The starting design is an antibody Fv modelled against a phage tail assembly protein from Pseudomonadota.

Target: MTKPIKQIASVTLEAPVIRGEQTIEVVELRRPQAGELRGLSLSDLLNMEVTAVIKLLPRISTPALLEQEVAALEPQDLVSIAAEIAGFLLPKSALEAGFQTA

Starting design: VH: DVKLQESGGGSVKLGGSLKLSCVVSGFTFRFKTMSWVRQTPEKRLELVAVINHDGDKKYYPDNVKGRFTISRDNAENTLYLQMSSLKSEDTALYYCARSRGPFTATDYWGQGTSVTVSS VL: DIQLTQSPASLAVSLGQRATISCRASQSITYLGLDFLHWYQHKPGQPPKLLIKYANELESGVPARFSGSGSGTDFTLNIHPVEEEDTATYYCQHSLYLPFTFGGGTKLEIK

Predicted starting complex, target first:
Amino acid sequence: MTKPIKQIASVTLEAPVIRGEQTIEVVELRRPQAGELRGLSLSDLLNMEVTAVIKLLPRISTPALLEQEVAALEPQDLVSIAAEIAGFLLPKSALEAGFQTA
Amino acid sequence: DVKLQESGGGSVKLGGSLKLSCVVSGFTFRFKTMSWVRQTPEKRLELVAVINHDGDKKYYPDNVKGRFTISRDNAENTLYLQMSSLKSEDTALYYCARSRGPFTATDYWGQGTSVTVSS
Amino acid sequence: DIQLTQSPASLAVSLGQRATISCRASQSITYLGLDFLHWYQHKPGQPPKLLIKYANELESGVPARFSGSGSGTDFTLNIHPVEEEDTATYYCQHSLYLPFTFGGGTKLEIK
């Protein structure tokens, strides 16, 4: 049996997002649909361009983050999120043939 | 200014071992995918190893798998390549290389460190 | 593994003219409309330098006389007008499926 396509990824934030009395420590990301990529370039997302990630993340995150919250994420959290997004965008065969867990 | 400085190259006998280092500056090392690329005496470029930003994913092509280990120390801004069971075809100029993520272009290269494997 | 075949292996071009370098992949490196083909310049005594990413995206700081085109399996690097500082070996590389491989290189000389 082929493995199911990954639909959801979770990122635990090094620096949680504080929203009033709410604390967001884990952000779930879902695989973007074509409409959610509107106005964004694949190359920008693969290169982890901050502006592209800031625009995409509110569309695919649970809880849904605001652009200003994404813009204020610690850089290491942004890199972790962007890496998961890149994993959603590439063909399964490119990912499975590639990297091995250290 | 982005700088990648390789070291540790030299001459080694067949079957020997050698450890290469690459010290970086001018960018946030822990955010970048790193690789080793070698240039053979015939001037061909070959990927040798890749390591992701936090070091938990690595890739080796078949011709070095099991003999070479890529690693990184993000606190010391240093990339490593441990080479063992060296063969004559491993003779090359070894480049430290940076990219923004997996599957992206290599945007900065070092000047390389030379490895010669002799019988 | 995907093989990249560059042609010609070397060329000499008069100052101010056009240099055209070809890279052919053994299978398509296009995915979702993006071409995972990159071009590098390697001058003697210097590290390699990225010129073009994703077939046609010029890297920041690279002069506009460099351009790339192509899709699927056939790609081209153009240099126009050629200047004396362009003496170098040029390599293509793909980054879609591991291992990422390089072309054999094209040596450009200015007459």
């Amino acid at each position: 049996m082929t493995k199911p396509i990954k639909q959801i990824a979770s990122v635990t934030l090094e620096a949680p997002v504080i929203r009033g009395e709410q604390t967001i420590e884990v952000v779930e990301l879902r695989r973007p649909q074509a409409g959610e990529l509107r106005g964004l370039s694949l190359s920008d997302l693969l290169n982890m361009e901050v502006t592209a990630v800031i625009k995409l993340l509110p569309r695919i995150s649970t809880p849904a983050l605001l652009e200003q919250e994404v813009a204020a994420l610690e850089p290491q959290d942004l890199v972790s999120i962007a890496a998961e997004i890149a994993g959603f965008l590439l063909p399964k065969s490119a990912l499975e043939a590639g990297f091995q867990t250290a | 200014d982005v700088k990648l400085q390789e070291s540790g190259g030299g001459s080694v006998k067949l079957g020997g071992s050698l450890k290469l280092s690459c010290v970086v500056s001018g960018f946030t090392f822990r955010f970048k995918t790193m690789s080793w690329v070698r240039q053979t005496p015939e001037k061909r470029l070959e990927l040798v190893a890749v390591i992701n930003h936090d070091g938990d994913k690595k890739y080796y092509p078949d011709n070095v798998k099991g003999r070479f280990t890529i690693s990184r120390d993000n606190a010391e801004n240093t990339l490593y390549l441990q080479m063992s069971s060296l063969k004559s075809e491993d003779t090359a100029l070894y480049y430290c290389a940076r990219s923004r993520g997996p599957f992206t272009a290599t945007d900065y290269w070092g000047q390389g460190t030379s490895v010669t494997v002799s019988s | 593994d995907i093989q990249l075949t560059q042609s010609p292996a070397s060329l000499a071009v008069s100052l101010g003219q056009r240099a055209t370098i070809s890279c052919r992949a053994s299978q398509s490196i296009t995915y979702l409309g993006l071409d995972f083909l990159h071009w590098y310049q390697h001058k003697p005594g210097q590290p390699p330098k990225l010129l073009i990413k994703y077939a046609n995206e010029l890297e920041s700081g690279v002069p506009a006389r460099f351009s790339g085109s192509g899709s699927g399996t056939d790609f081209t690097l153009n240099i126009h007008p050629v200047e004396e500082e362009d003496t170098a070996t040029y390599y293509c590389q793909h980054s879609l499926y591991l291992p990422f491989t390089f072309g054999g290189g094209t040596k450009l000389e200015i007459k």

Numbering runs sequentially along each chain. Binder residues are marked HC (heavy chain) or LC (light chain), and unmarked residues are the target's. Every structure and every change in binding here is computed, not measured.

The Fv sits across helices and the target's C-terminal tail. HC F31 and HC H53 meet the helix around V79, while CDR-H2 runs alongside the tail, making backbone hydrogen bonds with Q100 and A102. F99 lies among side chains from CDR-H2, CDR-H3 and CDR-L3. CDR-H3 also reaches L46, N47 and E49, and the light chain covers L42, S43 and the stretch around L90 and P91.

## Design 1: CDR-H2

What's the verdict on HC D56S? Neutral, with predicted binding about the same. Aspartate and serine make the same backbone hydrogen bond with A102. That bond uses no side-chain atoms, which probably explains why losing the charge matters so little. The starting design stays.

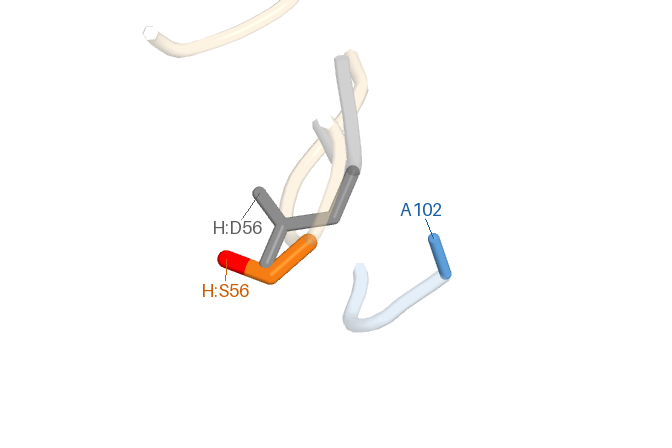
HC D56S beside target A102, with the old side chain gray, the new one orange and the target blue. Only one of the repeated predictions is pictured each time, with dashes for its possible hydrogen bonds; the description keeps to bonds found in a majority of the models.

## Design 2: CDR-H3

What's the predicted effect of HC R100L with HC P102I? Neutral. Leucine keeps the arginine's contact with N47 but gives up its salt bridge to E49. Isoleucine touches F99 as proline does, while HC V50 loses F99 and HC Y60 picks up Q100. The salt bridge looks dispensable, although compensation is possible. Neither replacement is kept.

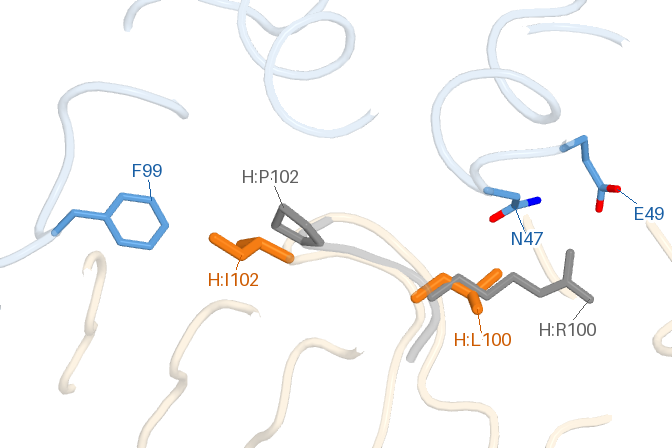
HC R100L and HC P102I with target N47, E49 and F99.

## Design 3: CDR-H2 and CDR-H3

Which is predicted to bind more tightly, the starting design or one with HC K58I and HC R100P? The new design, and both replacements carry forward.

Isoleucine keeps the lysine's backbone bond to Q100 and its contact with A102. Proline stays against N47, without the salt bridge to E49. No new contact explains the gain. A branched side chain may suit the extended backbone beside the tail, and proline may stiffen CDR-H3, but neither can be credited separately.

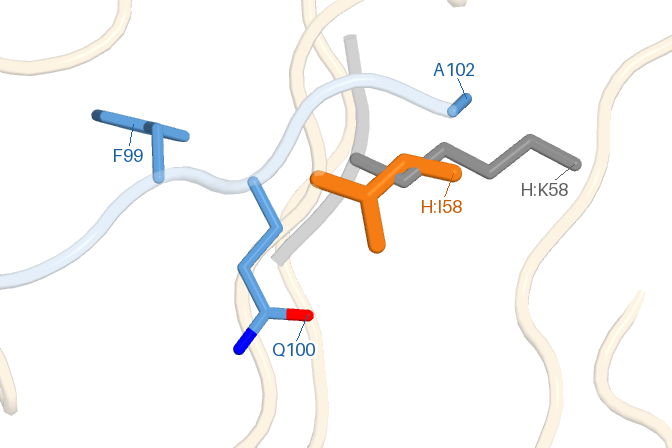
HC K58I with target F99, Q100 and A102.

## Design 4: CDR-H2

How do HC V50G and HC D56L fare together? Binding is predicted to be essentially unchanged. Glycine gives up the valine's contact with F99, and leucine only grazes Q100 and T101, losing the backbone bond to A102. Meanwhile LC Y54 gains a hydrogen bond to N47 and LC L98 reaches A97, perhaps offsetting those losses. Design 3 stays.

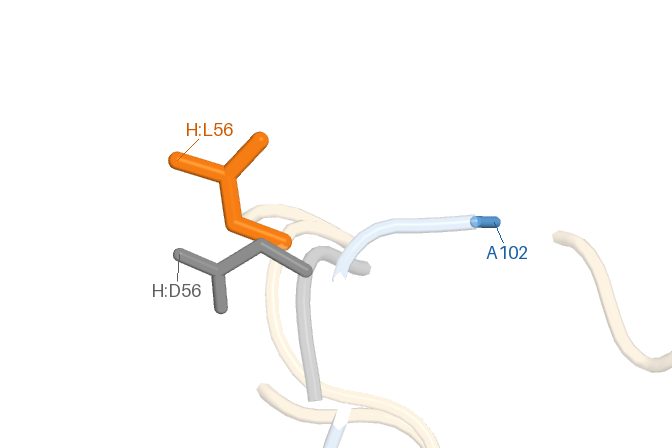
HC D56L beside target A102.

## Design 5: CDR-L1

What does LC Y31H do to predicted binding? It improves it, and the replacement is kept. Histidine lies against L90 and P91 as tyrosine does, and adds a hydrogen bond to the backbone of L89. LC L32 also gains contact with L89, and LC Y54 with L46.

As the only replacement, histidine earns the credit. Its smaller ring plausibly fits closer to the target's backbone while offering a polar nitrogen.

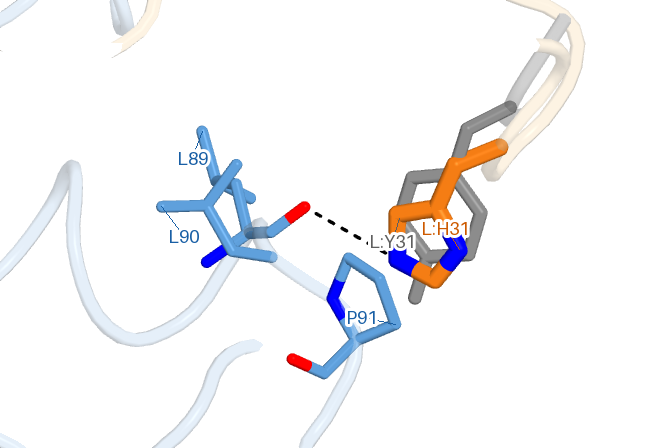
LC Y31H with target L89, L90 and P91.

## Design 6: CDR-H2

Now compare the best design so far with its HC D56S variant: which should bind more tightly? Neither; they look equivalent in the model. The backbone bond to A102 again survives the move to serine, so this tolerance holds in the altered background. Design 5 stays.

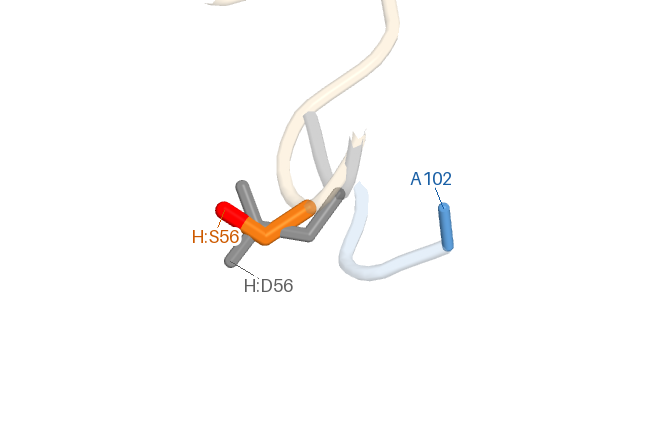
HC D56S next to target A102.

## Design 7: CDR-L3

What's the verdict on LC L96Y? Neutral, with no clear change in predicted binding. Tyrosine takes over the leucine's contact with P91. LC H31 gains a hydrogen bond to the backbone of L90, but LC Y97 loses P91. The larger ring seems to redistribute contacts without a net benefit, and it is not kept.

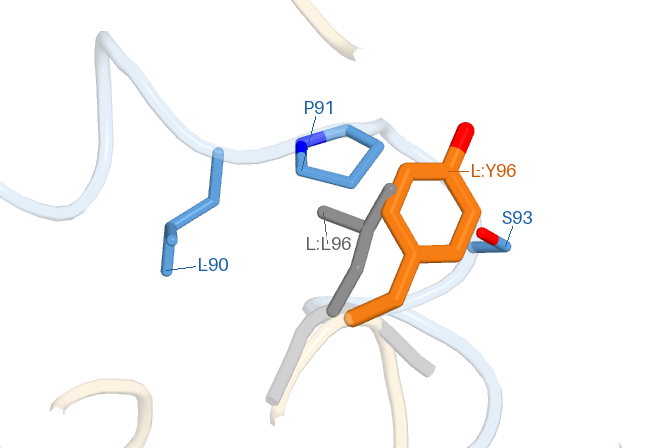
LC L96Y with target L90, P91 and S93.

## Design 8: CDR-H2

What's the predicted effect of HC I58L with HC Y59D? Negative, so design 5 stays. Leucine preserves the isoleucine's contacts with Q100 and A102. But where tyrosine rests against G98 and F99, aspartate only brushes F99 and Q100, and LC L32 loses L89 too.

The likelier cause is trading a broad aromatic surface for a short, charged group beside a phenylalanine, though this pair cannot prove it.

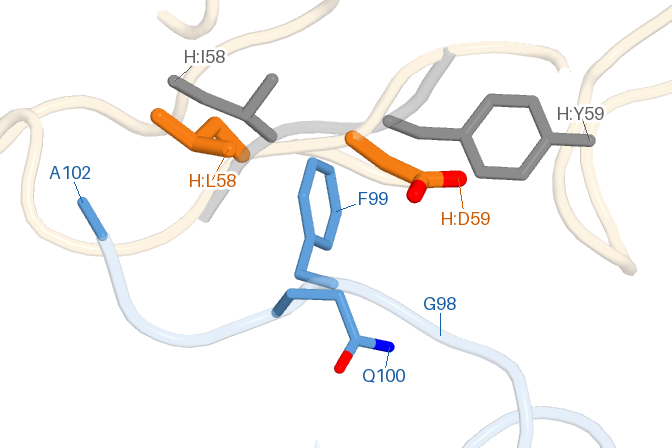
HC I58L and HC Y59D with target G98, F99, Q100 and A102.

## Design 9: CDR-H2 and CDR-L3

Set HC I58T with LC L98F against the best design so far: which is predicted to hold more tightly? Neither, so design 5 stays. Threonine keeps the backbone bond to Q100 but loses A102, and phenylalanine keeps G98 but loses F99. HC N52 gains F99 as HC F103 lets go of it, while LC L32 loses L89 and LC Y54 loses L46. The contacts alone don't explain why these losses cost so little.

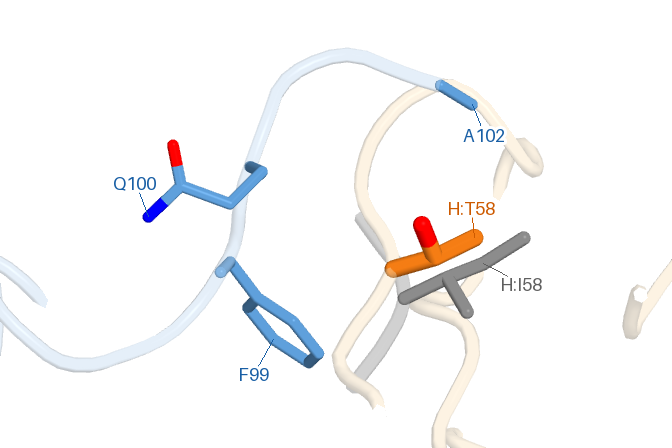
HC I58T with target F99, Q100 and A102.

## Design 10: CDR-H2 and CDR-H3

What's the verdict on HC H53Y with HC A105Q? Favourable: predicted binding improves, and both carry forward.

Histidine by now only skims V79 and A83, whereas the longer tyrosine settles against both, a natural match for a nonpolar helix face. Alanine has no steady contact, but glutamine reaches N47 and hydrogen-bonds to it, as amides readily do. LC Y54 also touches and hydrogen-bonds to N47, though it leaves L46, and LC H31 loses its bond to L89. Either replacement, or both, could drive the gain.

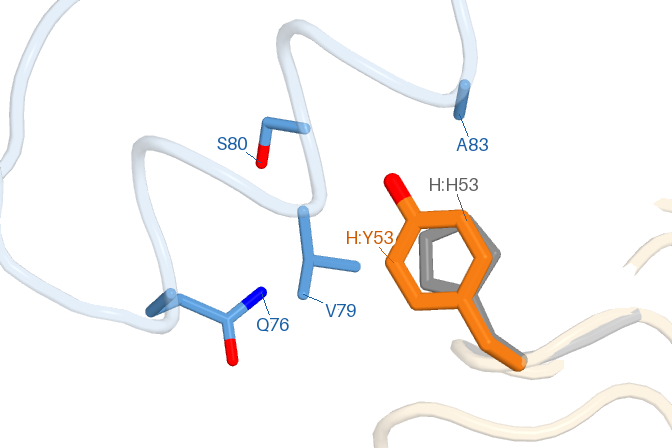
HC H53Y with target Q76, V79, S80 and A83.

## Design 11: CDR-H2 and CDR-L1

How do HC I58L and LC L32I affect predicted binding? Neutral, and neither is kept. HC L58 holds Q100 and A102 as before. LC I32 adds L42 to the leucine's contact with L89, and LC H31 regains its bond to L89.

These swaps conserve size and hydrophobicity. Since HC I58L is tolerated here, suspicion for the loss in design 8 falls further on HC Y59D.

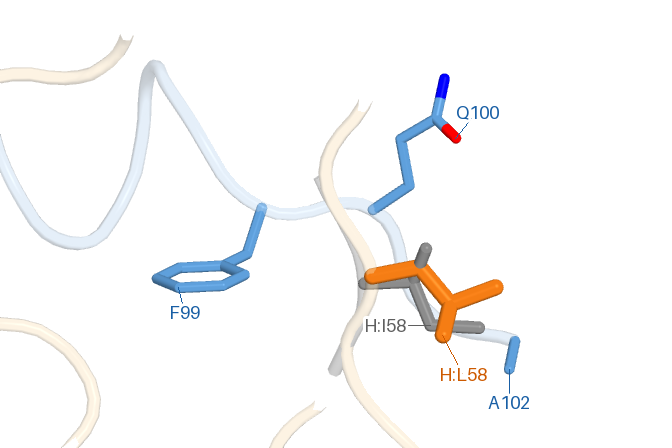
HC I58L with target F99, Q100 and A102.

## Design 12: CDR-H2 and CDR-H3

Which should bind more tightly, the best design so far or its variant with HC Y59R and HC T104H? The best design so far, by a large predicted margin, and it stays.

Beforehand, the tyrosine lies against F99 and the threonine against N47. Afterwards the binder cannot be placed reliably, so the new contacts are unknown. Charge beside F99 or extra bulk beside N47 could be responsible.

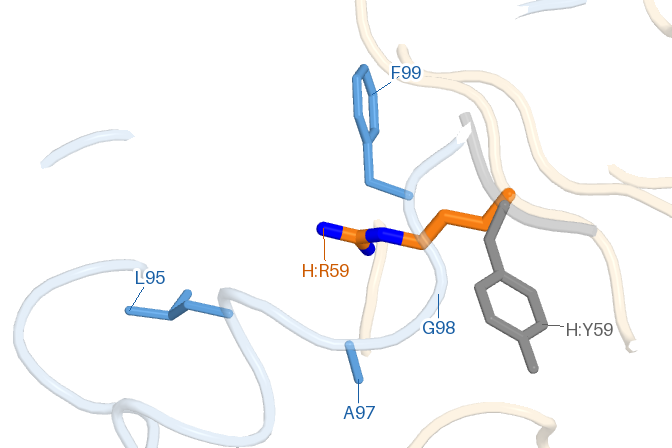
HC Y59R with target L95, A97, G98 and F99.

## Design 13: CDR-H3 and CDR-L3

Where do HC P102V and LC L96M leave us? With about the same predicted binding, so design 10 stays. Valine inherits the proline's contact with F99, and methionine the leucine's contact with P91, although HC V50 loses F99. Both positions appear to accept a range of hydrophobic shapes.

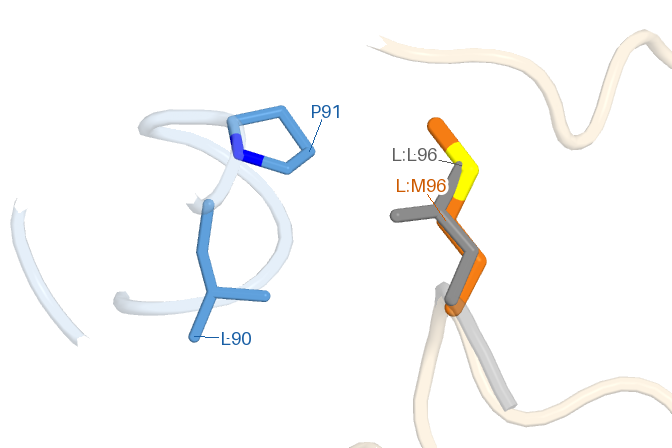
LC L96M with target L90 and P91.

## Design 14: CDR-H3

What's the predicted effect of HC P102E with HC T104Q? Negative, and neither is kept. Glutamate abandons the proline's contact with F99 and only grazes L46, M48 and A83. Glutamine swaps the threonine's steady contact with N47 for glancing ones with L46, N47 and L90.

HC V50 loses F99, HC F103 loses L90, and LC Y54 shifts its packing from N47 to L46. HC Y60 reaching Q100 and LC H31 bonding to L89 evidently don't compensate. A charge in nonpolar surroundings may be costly, but so may the longer glutamine.

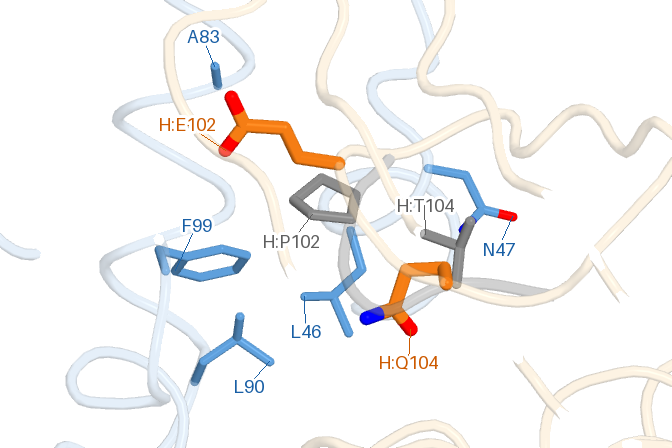
HC P102E and HC T104Q with target L46, N47, A83, L90 and F99.

## Design 15: CDR-H2

Does the HC D56Y variant or the best design so far bind more tightly in the model? Neither; they look equivalent. Tyrosine keeps the aspartate's backbone bond to A102 and adds no contact, again suggesting that this side chain contributes little. Design 10 stays.

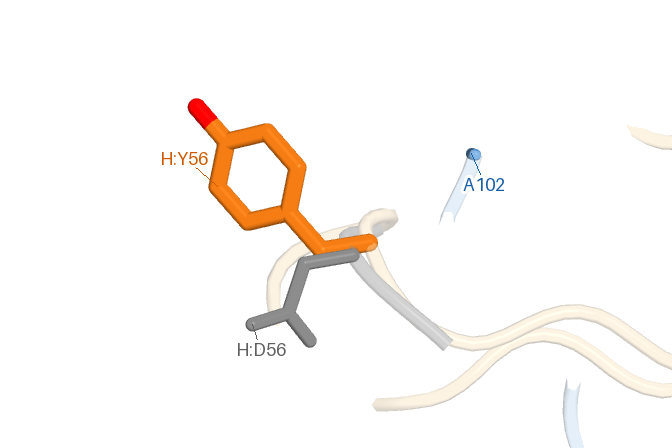
HC D56Y beside target A102.

## Design 16: CDR-H2 and CDR-L1

What's the verdict on HC D56L with LC F36H? Neutral: predicted binding hardly moves, and neither is kept. This time leucine retains the backbone bond to A102. Histidine only brushes L46 and L90, which phenylalanine contacts firmly, while LC Y54 shifts its packing from N47 to L46. That shift may cover for the more polar ring.

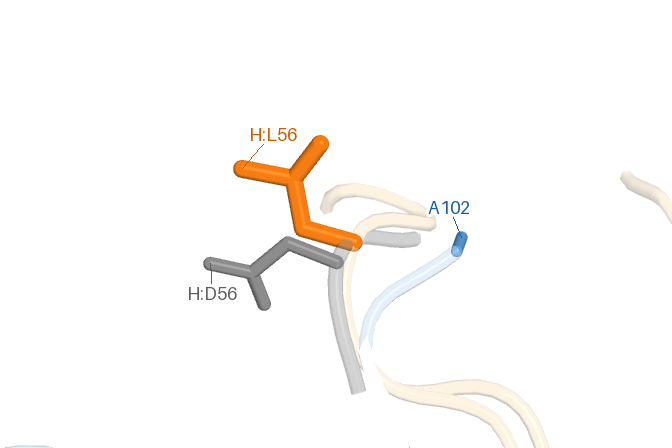
HC D56L next to target A102.

## What does this target want from a binder?

The best overall is design 10, predicted to bind far better than the start. It carries HC H53Y, HC K58I, HC R100P, HC A105Q and LC Y31H, and its interface is modelled with confidence.

Final design: VH: DVKLQESGGGSVKLGGSLKLSCVVSGFTFRFKTMSWVRQTPEKRLELVAVINYDGDKIYYPDNVKGRFTISRDNAENTLYLQMSSLKSEDTALYYCARSPGPFTQTDYWGQGTSVTVSS VL: DIQLTQSPASLAVSLGQRATISCRASQSITHLGLDFLHWYQHKPGQPPKLLIKYANELESGVPARFSGSGSGTDFTLNIHPVEEEDTATYYCQHSLYLPFTFGGGTKLEIK

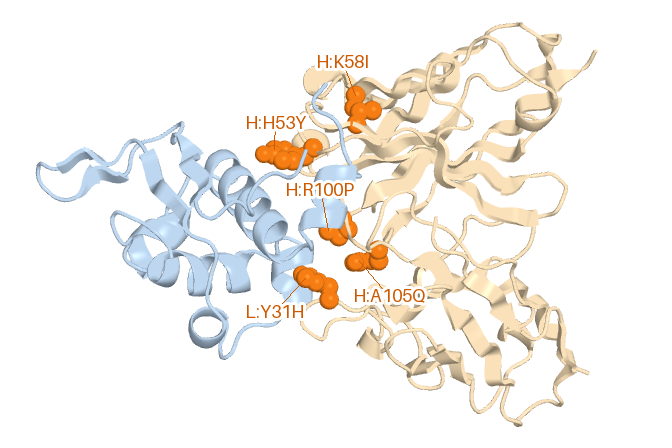
The whole final complex, with the target pale blue, the binder pale orange and side chains that differ from the start as orange spheres.

The predictions favor a nonpolar surround for F99, with tyrosine at HC 59 and a hydrophobic residue at HC 102, where proline, valine and isoleucine all serve. Along the tail, CDR-H2 pairs through its backbone. HC 56 accepts varied side chains, and isoleucine, leucine or threonine suits HC 58.

On the helices, the favored combination puts tyrosine at HC 53 against V79 and A83, with glutamine at HC 105 and LC Y54 hydrogen-bonding to N47. Proline at HC 100 is favored alongside HC I58, and the salt bridge to E49 appears unnecessary. Beside L90 and P91, the predictions prefer histidine at LC 31, the only gain traced to a single replacement, while LC 96 accepts leucine, methionine or tyrosine.

What should we avoid? Every design predicted to bind more weakly puts a charge at HC 59 or HC 102, positions that contact F99. Those that enlarge HC T104 are among them. These replacements come in pairs, so the blame is inferred, but the predictions favor keeping charge off those positions and HC 104 small.